The target is ornithine carbamoyltransferase from Enterobacterales.

Target sequence: MKNLHNEIMNIIQYAIDNPYQFGTNDCNIIVLKLIDLINGTTALSNRQYTSVKEGIAGLNKEGWNHTGEIVEAYCKPVEAVIDGDIWLDPDNPLIMAVVVSGRVLGVTADHDGFELQPKPTKGKYYRVRKHIDG

Starting minibinder sequence: SYEEELRRFEREKREFKDIVLDAIDENGKNVEKNPIAQRASRALGAAQKATDPEELERARRIFFPPGQ

Predicted complex (target, then binder):
Amino acid sequence: MKNLHNEIMNIIQYAIDNPYQFGTNDCNIIVLKLIDLINGTTALSNRQYTSVKEGIAGLNKEGWNHTGEIVEAYCKPVEAVIDGDIWLDPDNPLIMAVVVSGRVLGVTADHDGFELQPKPTKGKYYRVRKHIDG
Amino acid sequence: SYEEELRRFEREKREFKDIVLDAIDENGKNVEKNPIAQRASRALGAAQKATDPEELERARRIFFPPGQ
Repeated sequence: MKNLHNEIMNIIQYAIDNPYQFGTNDCNIIVLKLIDLINGTTALSNRQYTSVKEGIAGLNKEGWNHTGEIVEAYCKPVEAVIDGDIWLDPDNPLIMAVVVSGRVLGVTADHDGFELQPKPTKGKYYRVRKHIDG
Repeated sequence: SYEEELRRFEREKREFKDIVLDAIDENGKNVEKNPIAQRASRALGAAQKATDPEELERARRIFFPPGQ
């Protein structure tokens, strides 16, 4: 069994080391990569888009209104957070972040990349579900 | 007829969603930091949940508040 924590940290490090880019390095695709990693799947994060409108159109064809619905479908709410949990903004369905080391992976002030930032005080936290009964 | 009203509602909902998505993309696609994009994103969420014209109008008011 590979070390899941190390694989989560690899996703985080890639996000920090690369510029912000829709479809490859944005807060939604990072979260979808994390869900795919934990479930051992590839389909949620296998997307191409260069704009928010294009990204939403792709999700709509699959029956999702936005990425937050995928989070709610694949994750359970939690109160005590661990690395790999997902924060969702309470009002904005397009804003989310991965939890790591008591912080979140947030977009930089210049919107050109990612960095670790304090956890927001509003919103909800989710943990990717694992099958218990199959 | 009910079917005609439903089709009108769905068209108006789709048209409003396009407006707010365009606004997000026109404002640097910056839903995290840009106030106009943030307001458009909240309106998008409300519009997606709307099941009747009154709920859709409430979503419109998030993006187009009265008194502007």

All structures and binding changes described here are computed predictions, not measurements.

## Mutant 1: D25Y+E32M+S41W

The D25Y+E32M+S41W mutant is predicted to associate far less readily than the starting design, which remains the incumbent. All three original side chains form hydrogen bonds with the target: Asp25 with the backbone of Val52 and Lys53, Glu32 with His111, and Ser41 with Asn92. Losing these bonds may explain why no reliable complex emerges, but the effects cannot be separated.

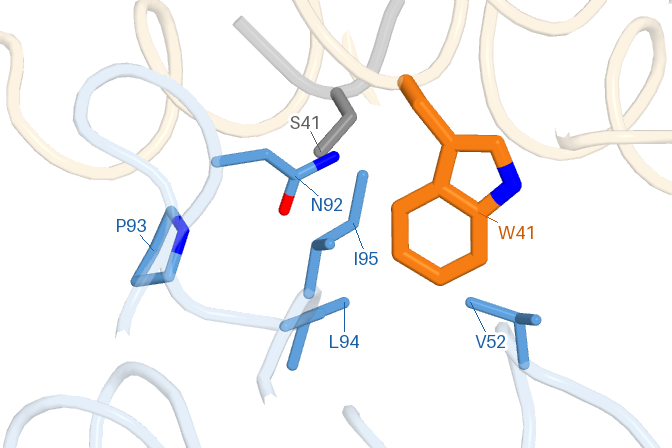
S41W near target Asn92, Pro93 and Leu94, with the old side chain gray, the new one orange and target residues blue. In every panel, a dashed line is a polar contact in that particular model; a bond that most other predictions lack is treated as absent in the text.

## Mutant 2: E32K

There is reason to expect that E32K makes binding far weaker. From a binder loop, Glu32 rests against target Val107 and hydrogen-bonds to His111. Lysine reverses the charge and cannot accept a hydrogen bond, which probably breaks this attachment.

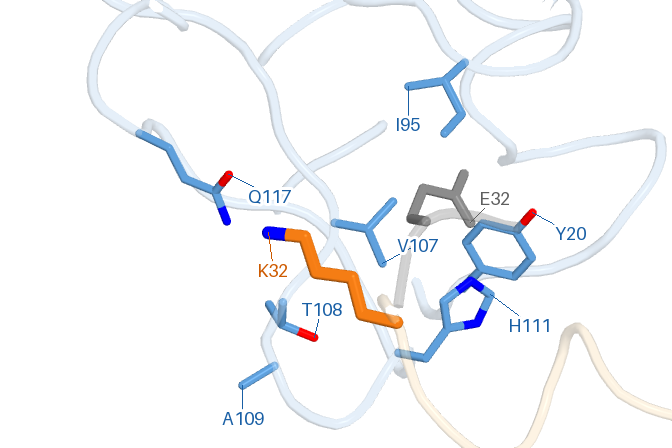
E32K superimposed on the incumbent's pose, near target Val107 and His111.

## Mutant 3: L21K+D25N+E32H

With L21K+D25N+E32H, predicted target engagement is greatly reduced. The binder loses two hydrogen-bonding carboxylates, and Leu21, which lies against target Lys53 and Ile56, gives way to a positive charge. Any of these changes could contribute.

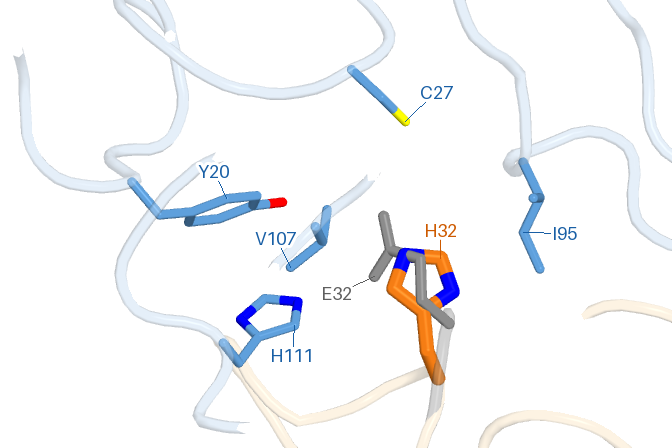
E32H superimposed on the incumbent's pose, near target Ile95, Val107 and His111.

## Mutant 4: Q48M

Under Q48M, the interface is predicted to become stronger. Gln48, in the binder's second helix, contacts target Asn65, whereas methionine also reaches Ile56 and His66. Binder Leu21 gains contact with target Val52 as well. A flexible, nonpolar chain seems to fit this surface better than an amide, and the mutant becomes the incumbent.

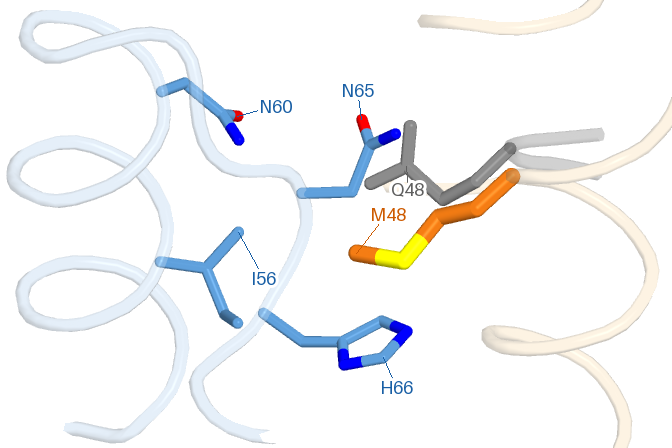
Q48M beside target Ile56, Asn65 and His66.

## Mutant 5: L21I

The L21I mutant is expected to associate far less readily than the incumbent. Leu21, in the binder's first helix, nestles against target Val52, Lys53 and Ile56. Isoleucine is similarly hydrophobic but branches closer to the backbone, so the loss suggests that shape matters here.

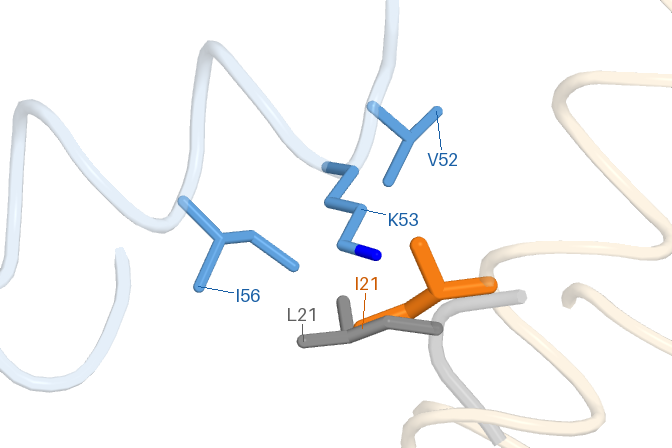
L21I beside target Val52, Lys53 and Ile56.

## Mutant 6: N30V+R42L+M48N

N30V+R42L+M48N can be expected to make binding much weaker. In the incumbent, Asn30 meets target His111 and Arg42 meets target Asp91. Both binder positions turn nonpolar, while Met48 becomes a short amide that may not span the same surface. Which change matters most is unresolved.

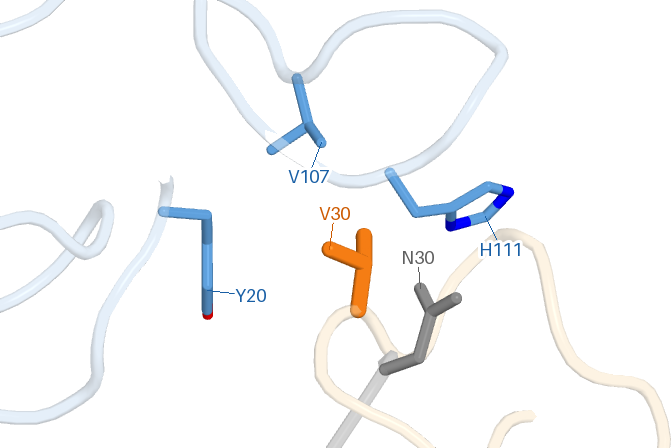
N30V near target Tyr20, Val107 and His111.

## Mutant 7: M48F

M48F sharply reduces computed target engagement. Methionine can bend along target Ile56, Asn65 and His66, whereas the phenylalanine mutant has no dependable bound arrangement. A rigid ring probably fits poorly, so hydrophobicity alone appears insufficient.

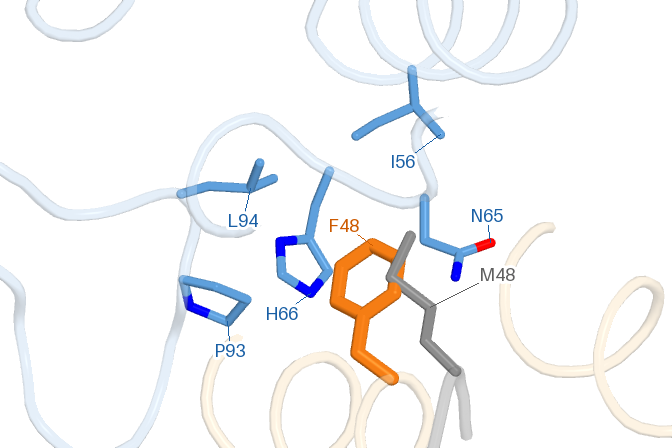
M48F near target Ile56, Asn65, His66 and Pro93.

## Mutant 8: Q38N+S41Y+M48S

Under Q38N+S41Y+M48S, the modelled interface becomes far weaker. Binder Gln38 only grazes target Asn92, while Ser41 hydrogen-bonds to it. Tyrosine might crowd that target loop, and serine at binder position 48 lacks methionine's reach, but neither explanation is tested alone.

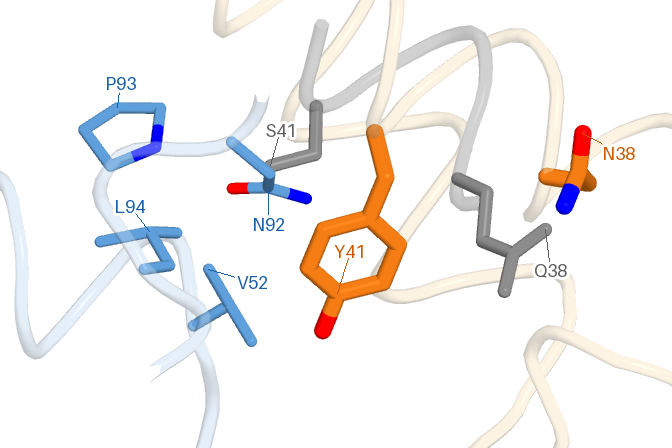
S41Y and Q38N near target Asn92, Pro93 and Leu94.

## Mutant 9: E55D

The E55D mutant is predicted to associate less readily than the incumbent. Position 55 lies in the binder's third helix, where neither glutamate nor the shorter aspartate keeps a lasting contact with the target. The contacts do not explain this result.

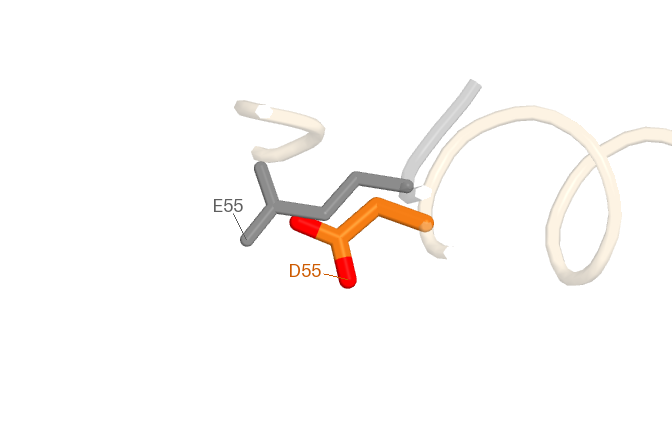
E55D, with no target residue near enough to be drawn.

## Mutant 10: E32G

There is reason to expect far weaker binding from E32G. Glycine removes the side chain that lies against target Val107 and His111 and hydrogen-bonds to the latter. Since removal is costly even without charge reversal, the glutamate itself appears to contribute, although added loop flexibility could also hurt.

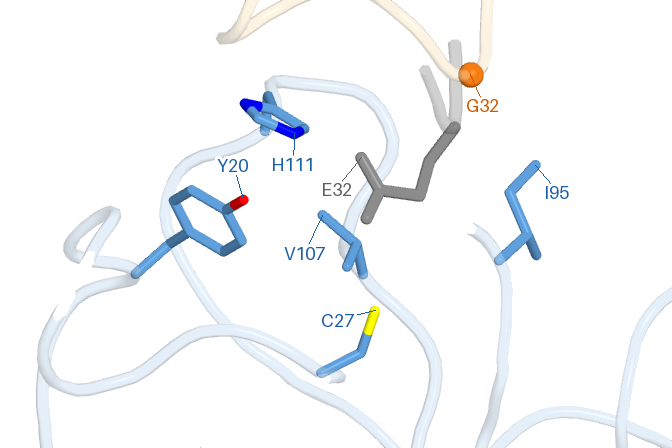
E32G overlaid on the incumbent's pose, near target Ile95, Val107 and His111.

## Mutant 11: D25S+E32I+M48N

Predicted target engagement falls steeply with D25S+E32I+M48N. Serine may be too short to reproduce binder Asp25's bonds to the target backbone, and isoleucine's side chain cannot hydrogen-bond to target His111. The binder also gives up Met48, so the loss has several plausible sources.

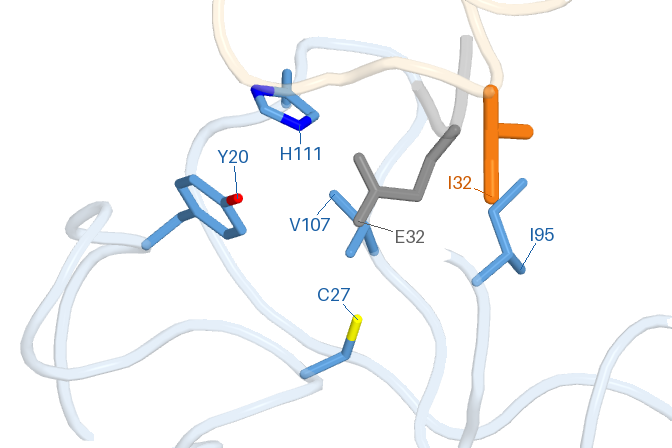
E32I overlaid on the incumbent's pose, near target Ile95, Val107 and His111.

## Mutant 12: N30R

Under N30R, the interface is expected to become much weaker. Asn30, in the binder loop, sits against target His111. The long, charged arginine may not fit where the compact amide does, though no trustworthy complex is available to confirm this.

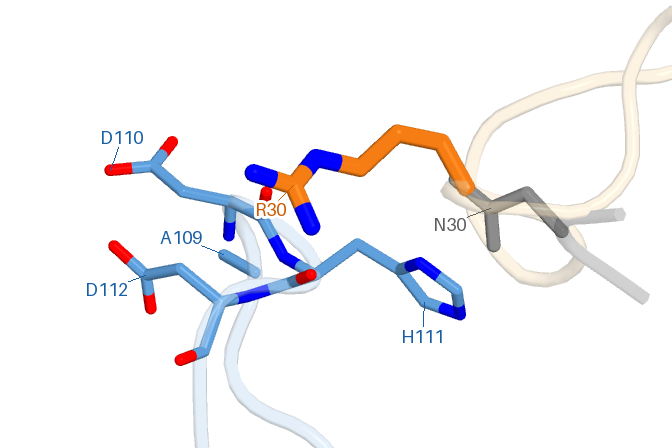
N30R superimposed on the incumbent's pose, near target Asp110, His111 and Asp112.

## Mutant 13: D25W

The D25W mutant is computed to associate far less readily. Binder Asp25 touches target Ser51 and Val52 and hydrogen-bonds to the backbone of Val52 and Lys53. A small carboxylate suits the exposed backbone NH groups at the start of a helix. Tryptophan cannot accept those bonds and probably obstructs close approach.

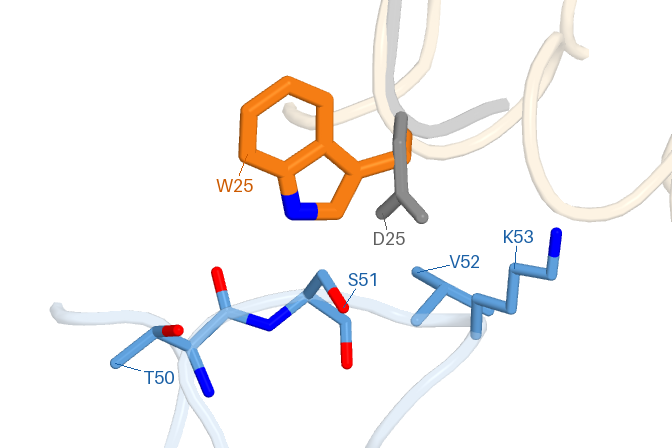
D25W overlaid on the incumbent's pose, near target Ser51, Val52 and Lys53.

## Mutant 14: K29G

There is reason to expect that K29G makes binding far stronger. Binder Lys29 leans on target Phe22, Ser51 and Val52, whereas glycine only brushes Phe22, Val52 and His111. Binder Asp25 now hydrogen-bonds to target Ser51 instead of simply resting against it, and binder Leu21 loses its contact with target Val52.

Glycine may relieve crowding or let the loop adopt a more favorable turn, a reminder that a side chain can touch the target without helping. This mutant, which retains Q48M, becomes the incumbent.

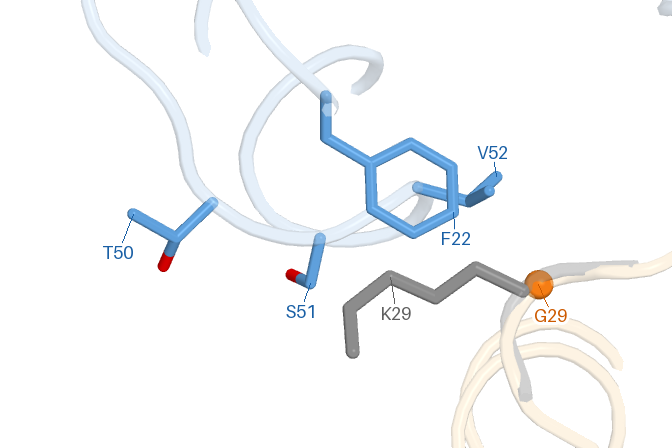
K29G beside target Phe22, Ser51 and Val52.

## Mutant 15: E32K

In the new incumbent, E32K reduces predicted target engagement. Glutamate's contacts with target Ile95 and Val107 and its hydrogen bond to His111 give way to a hydrogen bond with target Gln117. Binder Asp25 also settles against target Ser51 again, but these gains apparently fall short. The penalty is milder than in mutant 2, suggesting that the Gly29 and Met48 background better tolerates the substitution.

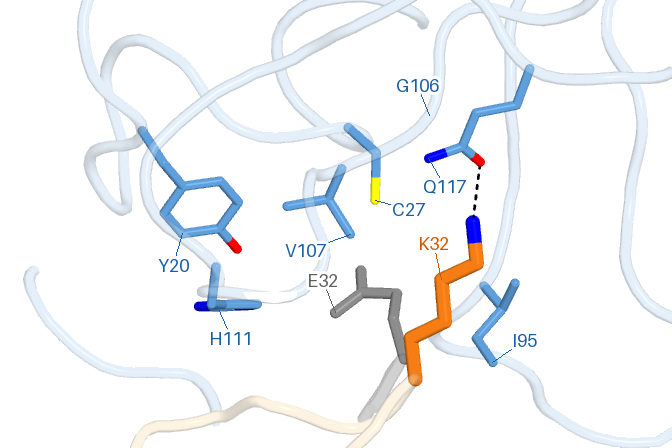
E32K near target Ile95, Val107, His111 and Gln117.

## Mutant 16: K49R

Under K49R, the predicted interface stays about as strong as before. Lys49, in the binder's second helix, has no persistent target contact, and arginine only skims target Asp91. Keeping the charge at a peripheral site seems to change little, and the substitution is not retained.

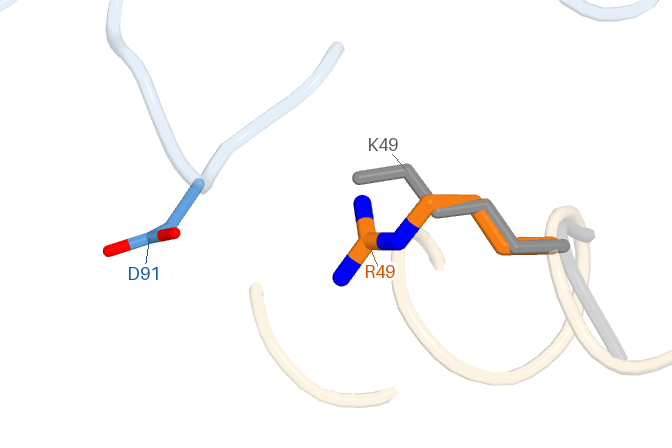
K49R near target Asp91.

## Mutant 17: D25N+E32W+R42D

The D25N+E32W+R42D mutant is expected to associate much less readily. Asparagine may weaken the bonds that binder Asp25 makes with target Ser51, Val52 and Lys53, while tryptophan replaces the partner of target His111. Binder position 42, in light contact with target Asp91 and Asn92, acquires a charge that could repel Asp91. Each substitution's share is unknown.

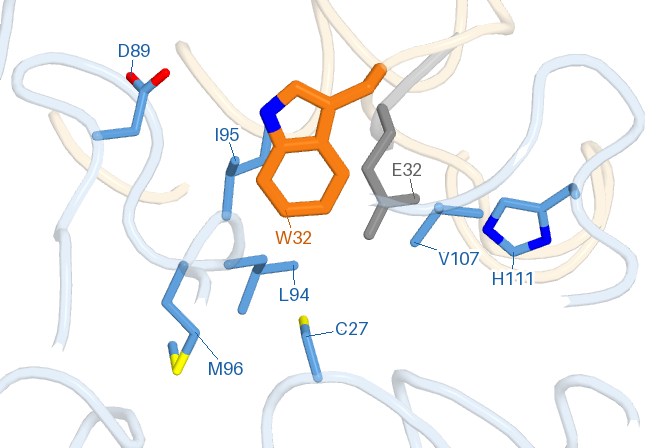
E32W superimposed on the incumbent's pose, near target Ile95, Val107 and His111.

## Mutant 18: I19E+I24V+S41G

I19E+I24V+S41G can be expected to make binding stronger. Binder position 19 has no sustained target contact before or after. Val24 keeps isoleucine's contact with target Val52 and adds Leu94. Gly41 gives up the hydrogen bond to target Asn92 and lightly touches the loop from Asp91 to Leu94.

Elsewhere, binder Leu44 now meets target Pro93 and Leu94, and binder Asp18 meets target Lys53. Smaller side chains may let the helices settle closer, although no single substitution can be credited. All three pass into the incumbent.

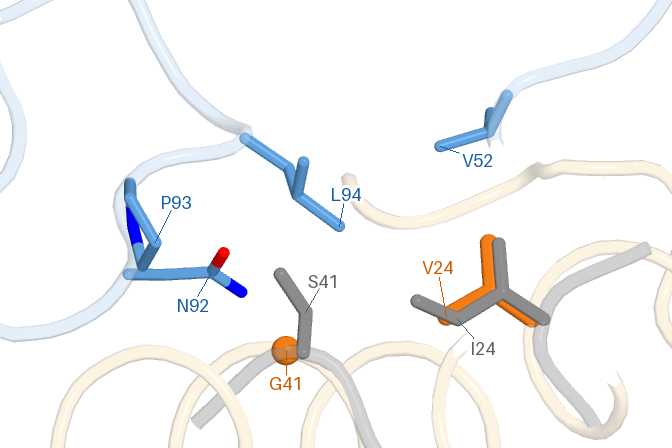
S41G and I24V near target Val52, Asn92, Pro93 and Leu94.

## Mutant 19: L21K

L21K greatly reduces modelled target engagement. Binder Leu21 offers a nonpolar surface to target Lys53 and Ile56. Lysine probably spoils that fit while bringing like charges together. Taken with L21I, this points to a preference for both the shape and the hydrophobicity of leucine.

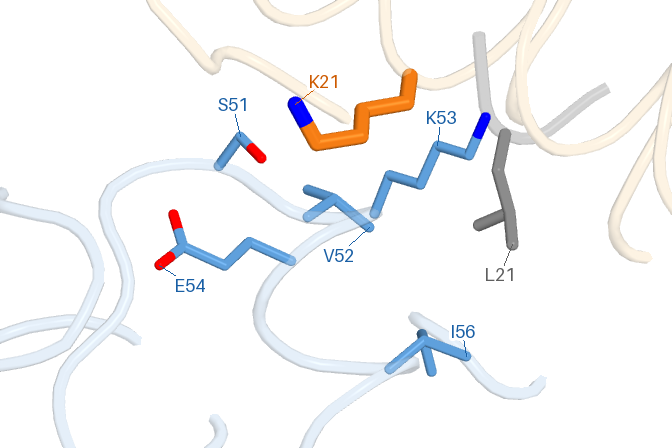
L21K overlaid on the incumbent's pose, near target Val52, Lys53 and Ile56.

## The final design

The best design is mutant 18, which carries I19E+I24V+K29G+S41G+Q48M. It is predicted to bind far more strongly than the starting design, and its interface is modelled with confidence.

Final sequence: SYEEELRRFEREKREFKDEVLDAVDENGGNVEKNPIAQRAGRALGAAMKATDPEELERARRIFFPPGQ

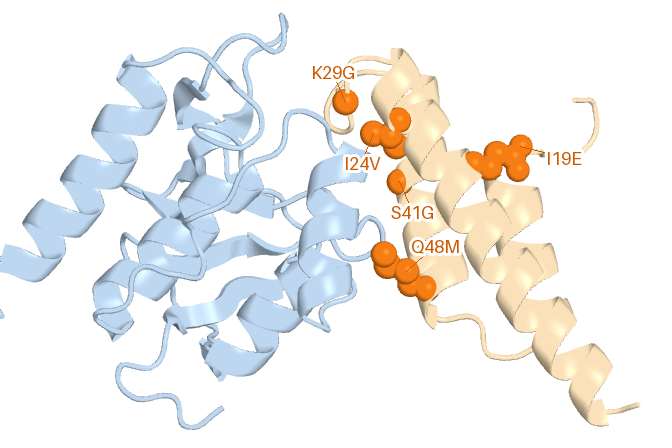
The final complex, with the target pale blue, the binder pale orange and side chains that differ from the start as orange spheres.

The predictions favor a binder with leucine at 21 against target Lys53 and Ile56, aspartate at 25 bonding to target Ser51 and the backbone of Val52 and Lys53, and glutamate at 32 bonding to target His111. They also favor a compact asparagine at 30 beside that histidine, and a flexible methionine at 48 against target Asn65, His66 and Pro93. Supporting contacts, untested by substitution, include binder Asp22's salt bridge to target Lys53 and the nonpolar contacts of binder Val31 and Leu44 along target Pro93 to Ile95.

Between these anchors, the predictions favor small residues: glycine at binder position 29 and, on the evidence of a combined mutant only, valine at 24 and glycine at 41. They disfavor aromatic bulk at 25 or 48, positive charge at 21, 30 or 32, loss of the side chain at 32, and even the seemingly conservative isoleucine at 21.